Designing a minibinder against an OmpA family protein

This site on an OmpA family protein posed a mixed chemical problem. It combined a strand bearing valine and phenylalanine, a helical patch of proline and alanine, and charged side chains of both signs. A binder covering such a surface has to bury nonpolar groups while compensating any polar groups that it strips of water.

Target sequence: MHRRTLSLLALLPLLGACANLNRDPAAEPVRVVFFNEDSDTLDAPARAVVQSAAEAAARFSNVRVNVFGYAGPVGGAAFNRALSEERARHVSELLRQYGVPAERVFILGRGEVPFDMAPVESRRVEIRLATP

Starting binder, 94 residues: QDDAAARVVTEDGSTFEFRADGTLLSARDADGDPLPGAPARLDPKKDPNKYVYLRQTYSKDADGNPTSSEIYRLTVTKTDDGRLVVVPKRLPLQ

In silico complex, binder last:
């Protein structure tokens, strides 16, 4: 609303007014959340990415939200597998707090992935939308 | 704090601006809209002259819907003479 007739012709995406009718949820870009070393906590910028994913999911009447967790290759494989799963779980919990029904969210810990230059490249969660 | 000391345009047309201290000032897509998401960076105490940002960009279809994305690694190095050097590199998803 406010100074402009916000609700008129071009609705702002952050208001969630536009529906993605006939669009394949898999056409949504992968959304990526990065983490600090040995951490599964989400800072404010990371939470904004998760909120963006939740808003995108809300535009589909039928959607599967896949949450893939990753960790860097340093340390033990079991530790990194567990860390990747915890990262995915925390993102999934936040997706639910932002309104994504629990039955639409699927968690996968993918364990270790290599990085090219900086370890932060591997410390991530990928949020991928798909048809059920 | 408002003035960009360095600016890089990636191959997909996204623009990233940096303050003189090497921190990220802004990130915008090819249409000039703010890119959502968290910047990721190295702990400056481990390398005080180097910042690594991982930023996701995306393309839009004719209806304005996001359709694809790229991850860019933006390496910002503060040289001994105080200049910023920013090197973008596209990283594949997967």
């Amino acid at each position: 609303m406010h100074r402009r007739t916000l609700s008129l012709l071009a609705l702002l995406p952050l208001l969630g007014a536009c529906a993605n009718l006939n669009r394949d949820p898999a056409a949504e870009p992968v959304r990526v959340v990065f983490f600090n070393e040995d951490s599964d906590t989400l800072d404010a910028p990371a939470r904004a990415v998760v909120q963006s994913a939740a808003e995108a999911a809300a535009r589909f009447s039928n959607v599967r939200v896949n949450v893939f967790g990753y960790a860097g290759p340093v340390g033990g494989a079991a530790f990194n597998r567990a860390l990747s799963e915890e990262r995915a779980r925390h993102v999934s919990e936040l997706l639910r707090q932002y309104g994504v029904p629990a039955e639409r969210v699927f968690i996968l810990g993918r364990g270790e992935v290599p990085f090219d230059m900086a370890p932060v490249e591997s410390r991530r969660v990928e949020i991928r939308l798909a048809t059920p | 704090q408002d003035d960009a000391a360095a600016r890089v345009v990636t191959e997909d047309g996204s623009t990233f601006e940096f303050r003189a201290d090497g921190t990220l000032l802004s990130a915008r897509d090819a249409d000039g809209d703010p890119l959502p998401g968290a910047p990721a960076r190295l702990d400056p105490k481990k390398d005080p002259n180097k910042y690594v940002y991982l930023r996701q960009t995306y393309s839009k279809d004719a209806d304005g819907n996001p359709t694809s994305s790229e991850i860019y690694r933006l390496t910002v190095t503060k040289t001994d003479d105080g200049r910023l050097v920013v090197v973008p590199k596209r990283l594949p998803l997967q």

All structures and binding outcomes here were computed predictions, and none was measured. Each round mutated the baseline, the best design up to that point. Mutated positions always belong to the binder.

Round 1 changed asparagine 65 to glutamine and glutamine 94 to valine, both in loops. Asn65 had rested against target Arg23, and Gln94 had grazed target Glu126 and Arg128. With these mutations, the binder was predicted to rank alongside the baseline, which was retained. Gln65 hydrogen-bonded to target Arg59 and Val94 stayed peripheral, while binder Pro66 lost its backbone hydrogen bond to target Arg23. The gain and loss may have cancelled.

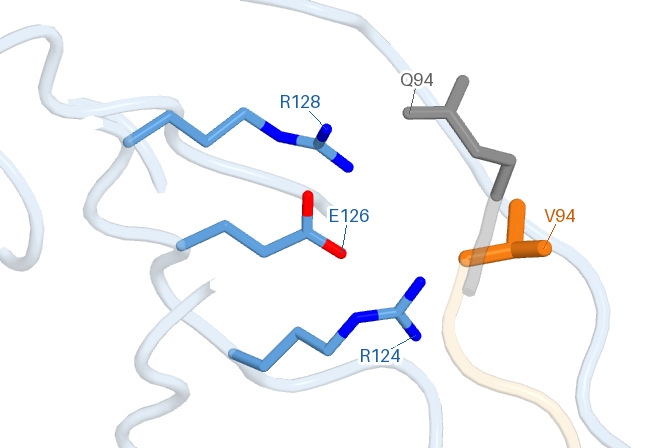
Glutamine 94 to valine, with the old side chain gray, the new one orange, and target Arg124, Glu126 and Arg128 blue. Only one of the repeated predictions is pictured each time, with dashes for its possible hydrogen bonds; only those that persist from model to model count as bonds in the text.

Round 2 changed alanine 40 to methionine, glutamine 56 to isoleucine and leucine 91 to threonine. The loop residues Ala40 and Leu91 had touched target Phe34 and Glu121, respectively. Gln56, on strand 4, had hydrogen-bonded to the backbone of target Val30 and Val32 and lain against Arg31. Once these mutations were introduced, binding was predicted to weaken. The binder could not be placed reliably. Isoleucine's side chain cannot form hydrogen bonds, a plausible cause that this round did not isolate.

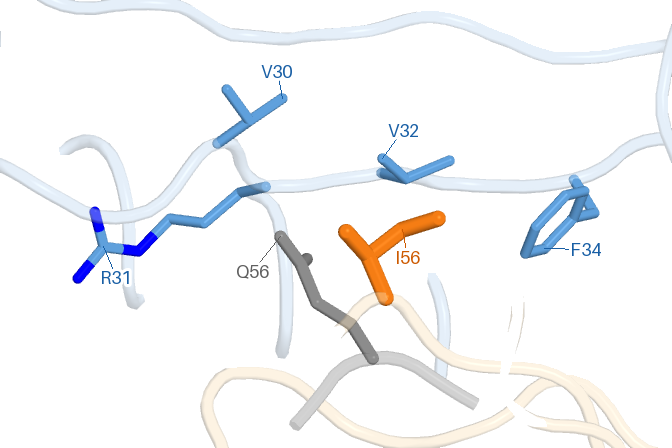
Glutamine 56 to isoleucine, with target Val30, Arg31, Val32 and Phe34.

Round 3 changed arginine 41 to asparagine and tyrosine 58 to phenylalanine. Arg41, in a loop, had lacked a steady partner, while Tyr58 on strand 4 had leaned on target Pro29. Against the baseline, the variant won on predicted affinity, and both mutations were kept. Asn41 made a backbone hydrogen bond to target Asn36, and Phe58 met target Pro29 and Arg31. Binder Ala38 loosened from target Pro45, and binder Pro66 lost its bond to target Arg23. Either the new hydrogen bond or the broader ring contact could have outweighed those losses.

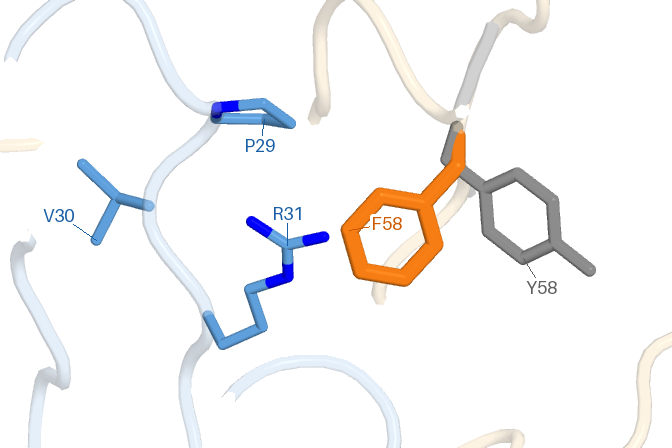
Tyrosine 58 to phenylalanine near target Pro29, Val30 and Arg31, with the old binder overlaid on the new pose.

Round 4 changed glycine 37, glutamine 56 and threonine 75 to leucine. The loop residue Gly37 had skimmed the target helix at Pro45, Ala48 and Val49, Gln56 had held the target backbone, and Thr75 on strand 5 had brushed target Met117. In sum, the prediction was a setback. No dependable pose emerged. A nonpolar side chain at position 56 was again a suspect, though the other leucines may have contributed.

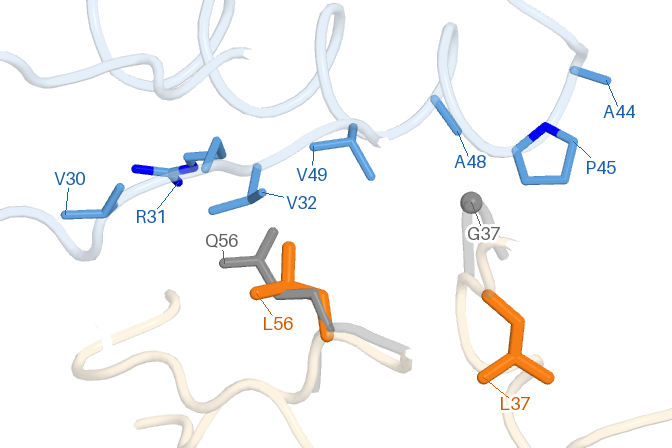
Glutamine 56 and glycine 37 to leucine, with target residues including Val30, Val32, Pro45 and Ala48.

Round 5 changed only glutamine 56 to tryptophan, replacing the amide that bonded to target Val30 and Val32. The predicted effect on binding was a large reduction. The model found no convincing placement. A glutamine amide can both donate and accept hydrogen bonds, which suits exposed strand backbone, and the bulky indole probably could not reproduce that pairing.

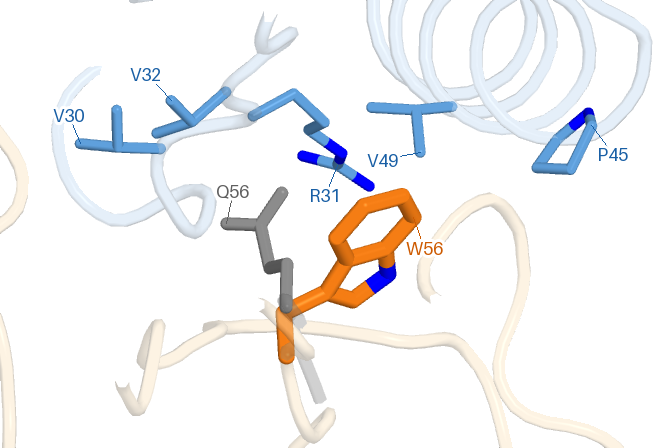
Glutamine 56 to tryptophan, overlaid on the earlier pose, with target Val30, Arg31, Val32, Pro45 and Val49.

Round 6 changed leucine 42 to alanine, phenylalanine 58 to proline and serine 68 to glutamate. Leu42, in a loop, had contacted target Phe34 and Val120. Phe58 had covered target Pro29 and Arg31, and Ser68 on strand 5 had just reached that proline. With these mutations, the binder was predicted to rank far below the baseline. Its position was uncertain. Proline removed both an aromatic ring and a backbone NH, so it may have disrupted strand 4 as well as the contact.

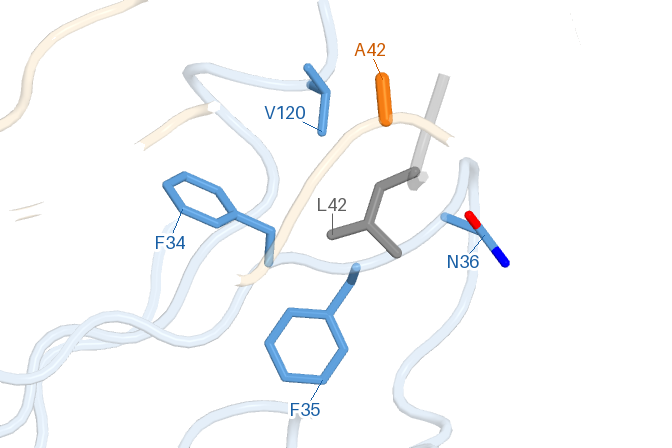
Leucine 42 to alanine, with target Phe34, Phe35, Asn36 and Val120.

Round 7 changed alanine 38 to leucine, aspartate 43 to leucine and threonine 75 to serine. Ala38 and Thr75 had lightly touched target Pro45 and Met117, respectively, and Asp43, a loop residue like Ala38, had no regular partner. With the three introduced, binding was expected to weaken. Leu43 reached target Val120, Leu38 made no lasting contact, and Ser75 still brushed Met117. These contacts did not explain the decline.

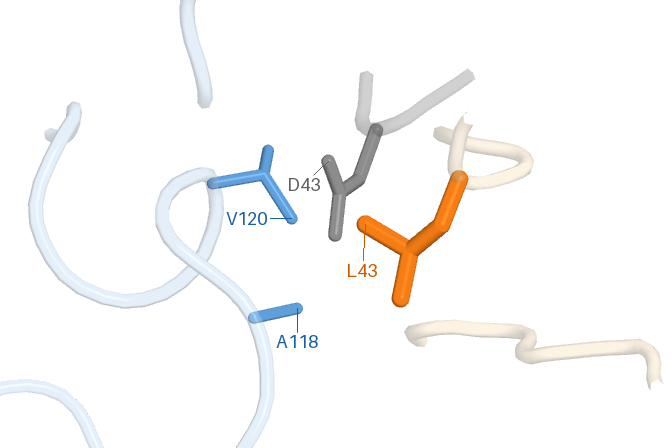
Aspartate 43 to leucine, with target Ala118 and Val120.

Round 8 changed leucine 42 to arginine and lysine 89 to histidine. Leu42 had lain against target Phe34 and Val120, and Lys89 on strand 6 had formed a salt bridge with target Asp116. The variant tied with the baseline on predicted affinity and was not adopted. Neither new residue engaged the target steadily, suggesting that both original contacts were dispensable.

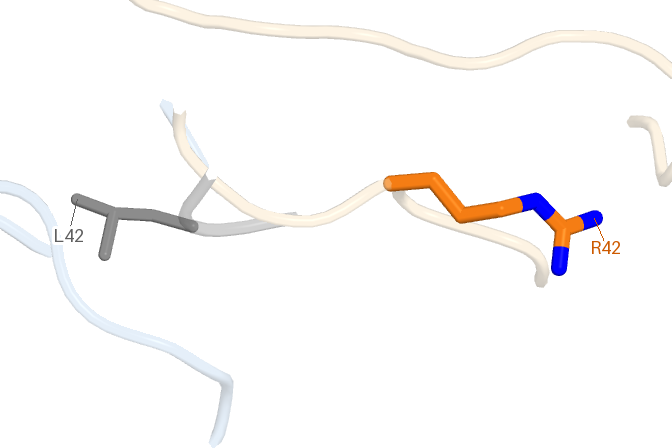
Leucine 42 to arginine, with the old binder overlaid on the new pose and no target residue near enough to draw.

Round 9 changed leucine 42 to lysine and glutamine 56 to arginine. The leucine had met target Phe34 and Val120, and the glutamine the target's strand backbone. Overall, this was a large predicted setback. No trustworthy pose resulted. Since position 42 had just tolerated a positive charge, Arg56 was the likelier cause: its side chain cannot accept hydrogen bonds and might repel target Arg31.

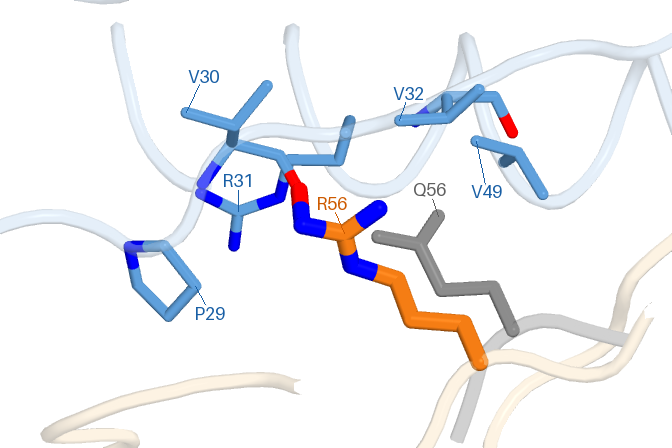
Glutamine 56 to arginine, with target Pro29, Val30, Arg31, Val32 and Val49.

Round 10 changed leucine 54 to lysine and glutamine 56 to methionine. Leu54 had nestled against target Phe34, Val120 and Glu121, just along strand 4 from the backbone-binding Gln56. Judged against the baseline, the computed effect was a large reduction in binding. The complex was poorly defined. Placing a charge against nonpolar residues and removing the amide could each have been costly.

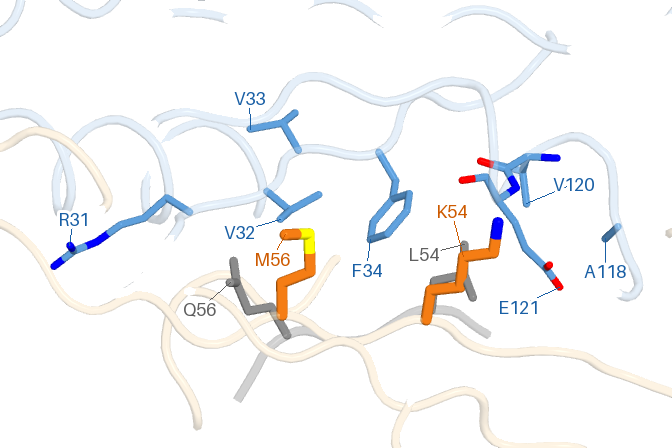
Glutamine 56 to methionine and leucine 54 to lysine, overlaid on the earlier pose, with target residues including Val32, Phe34, Val120 and Glu121.

Round 11 changed leucine 42 to methionine and proline 44 to glutamine. Of these loop residues, only Leu42 had steady contacts, with target Phe34 and Val120. The resulting binder was predicted to rank level with the baseline, which stayed in place. Neither replacement held on to the target, again implying that Leu42 contributed little.

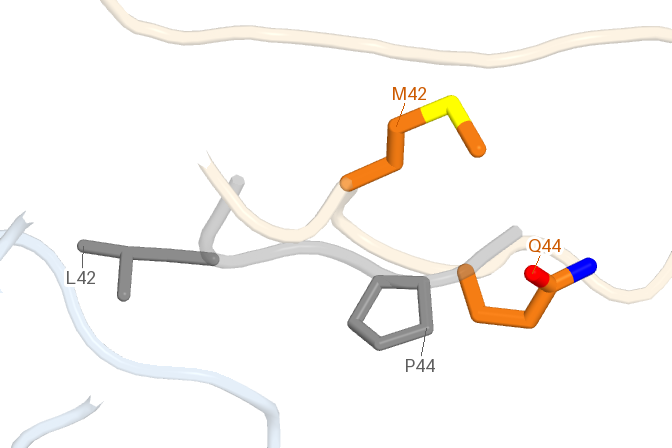
Leucine 42 to methionine and proline 44 to glutamine, with the old binder overlaid on the new pose and no target residue within drawing range.

Round 12 changed asparagine 41 to alanine, isoleucine 71 to valine and arginine 73 to phenylalanine. Asn41 had bonded to target Asn36. On strand 5, Ile71 had touched target Val32 and Phe34, while Arg73 had formed salt bridges with target Asp116 and Glu121 and rested on Met117. With these introduced, binding was predicted to stay about the same, and the baseline stood. The Asn36 bond and Arg73's bridges disappeared, Val71 touched only Phe34, and binder Leu54 left target Glu121. However, Phe73 lay against target Met117 and Ala118, and binder Lys89 also reached Met117, so nonpolar contact may have compensated.

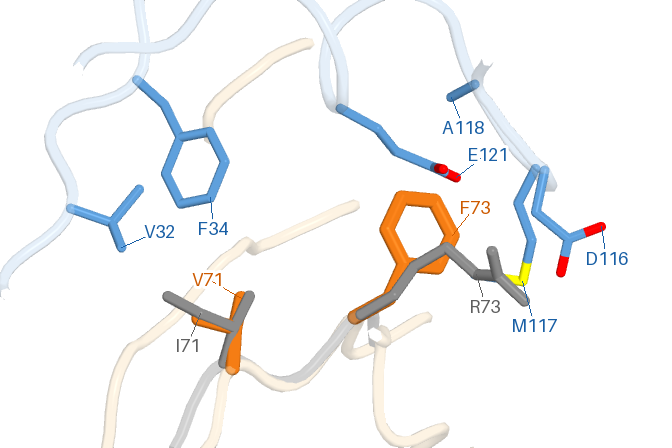
Arginine 73 to phenylalanine and isoleucine 71 to valine, with target Val32, Phe34, Asp116, Met117, Ala118 and Glu121.

Round 13 changed glycine 37 to valine, where the loop had skimmed target Pro45, Ala48 and Val49. The variant beat the baseline on predicted affinity and replaced it. Val37 only grazed Pro45, but binder Pro36 now settled against that residue, and binder Asn65 met target Arg59. Valine restricts the backbone more than glycine does and may have helped position its neighbor. Any similar benefit from leucine in round 4 could have been masked by the loss of Gln56.

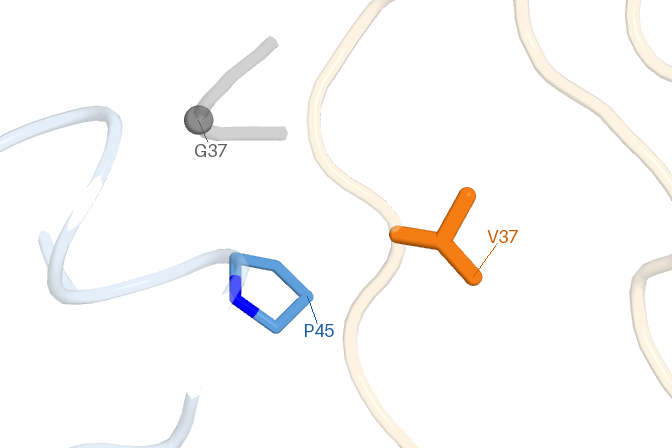
Glycine 37 to valine near target Pro45, with the old binder overlaid on the new pose.

Round 14 changed asparagine 65 to arginine and isoleucine 71 to valine. Asn65 had contacted target Arg59, and Ile71 target Val32 and Phe34. The pair amounted to a predicted improvement and was carried forward. Both positions kept their partners, although Arg65 brought a like charge close to Arg59. Binder Leu42 gained a backbone hydrogen bond to target Arg123, binder Arg55 met target Pro45, and binder Thr75 left target Met117. The mutated residues' own contacts did not explain the gain.

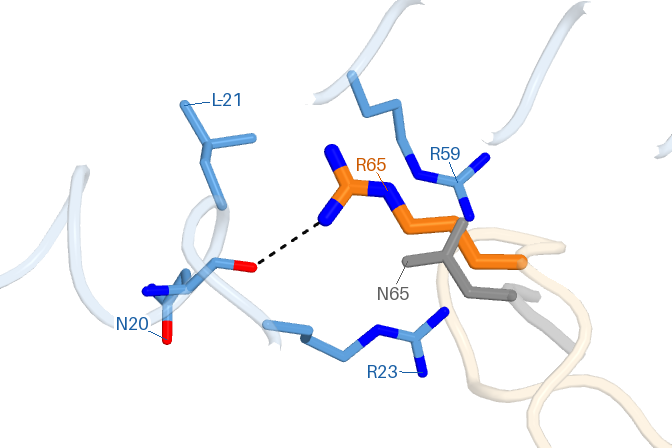
Asparagine 65 to arginine, with target Asn20, Leu21, Arg23 and Arg59.

Round 15 changed glutamate 11 to proline in a loop and serine 26 to aspartate on strand 3. Neither had consistently touched the target. The modelled effect on binding was a large reduction. Both positions remained out of steady contact, while binder Val52 reached target Ala118 and binder Leu42 lost its bond to target Arg123. The contacts offered no clear cause, though proline might have strained the binder's fold.

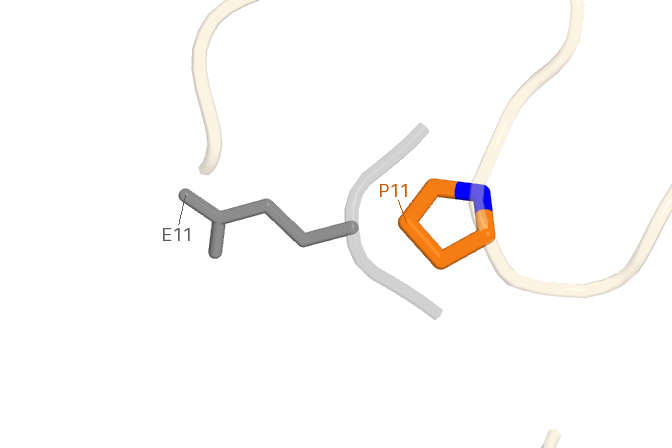
Glutamate 11 to proline, with no target residue close enough to show.

Round 16 changed threonine 23 to serine, serine 26 to aspartate and valine 52 to isoleucine. The loop residue Thr23, like Ser26, had no steady partner, and Val52 on strand 4 had brushed target Met117 and Val120. With these mutations, the binder was predicted to rank above the baseline, and all three were kept. Ile52 lightly touched target Met117 and Ala118, and the other two stayed clear, leaving the gain unexplained. Asp26 and the loss of the bond to target Arg123 both recurred here, which pointed to Pro11 as the likelier problem in round 15.

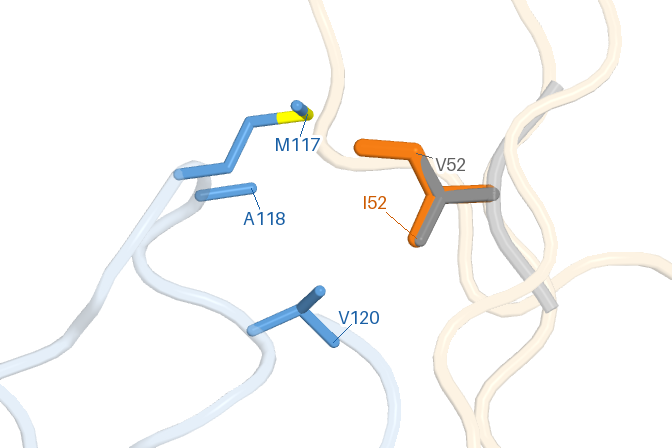
Valine 52 to isoleucine, with target Met117, Ala118 and Val120.

Round 17 changed proline 44 to serine and glutamine 56 to glutamate. Pro44 by then rested on target Glu37, and Gln56 still bonded to target Val30 and Val32. With both introduced, binding was predicted to weaken greatly. Ser44 lost the contact, and Glu56 stayed against target Arg31 and Val32 but bonded only to the latter's backbone. Glutamate has glutamine's shape without its donor group, so it probably left a backbone carbonyl unsatisfied, although Ser44 may have shared the blame.

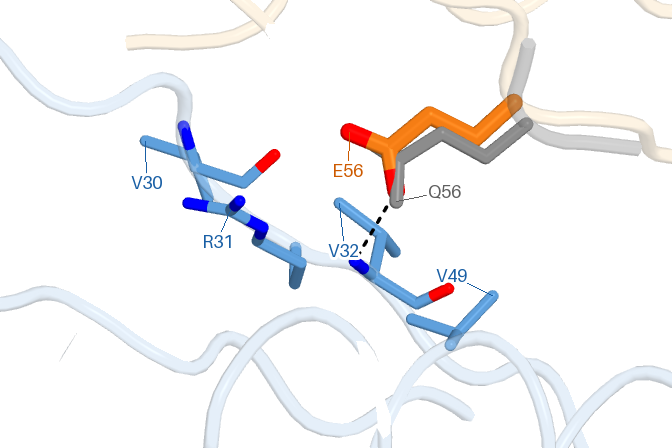
Glutamine 56 to glutamate, with target Val30, Arg31, Val32 and Val49.

The best design came from round 16 and carried Ser23, Asp26, Val37, Asn41, Ile52, Phe58, Arg65 and Val71. It was predicted to bind far better than the starting binder, with a confidently modelled interface.

Final binder: QDDAAARVVTEDGSTFEFRADGSLLDARDADGDPLPVAPANLDPKKDPNKYIYLRQTFSKDADGRPTSSEVYRLTVTKTDDGRLVVVPKRLPLQ

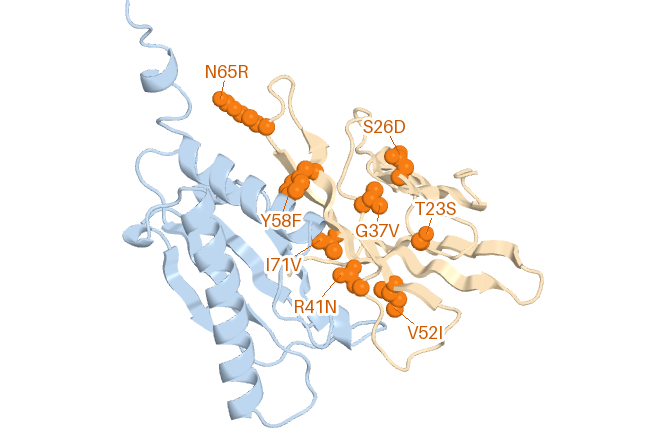
The final complex, with the target pale blue, the binder pale orange, and side chains that differ from the start as orange spheres.

Above all, the predictions favored glutamine at binder position 56, pairing with the backbone of target Val30 and Val32. Every variant lacking it fared worse, although only tryptophan was tested alone. Around it they favored nonpolar side chains: leucine at 54 against target Phe34 and Val120, an aromatic ring at 58 over target Pro29 and Arg31, and valine or isoleucine at 71 against target Val32 and Phe34.

Farther out, they preferred valine to glycine at binder position 37, while Asn41, Ile52 and Arg65 appeared in improved designs only with other mutations. Position 42 was permissive, and the salt bridges from either 73 or 89 could be given up in the combinations tried. The predictions argued against replacing Gln56 and, less certainly, against a charge at 54 or proline at 11 or 58.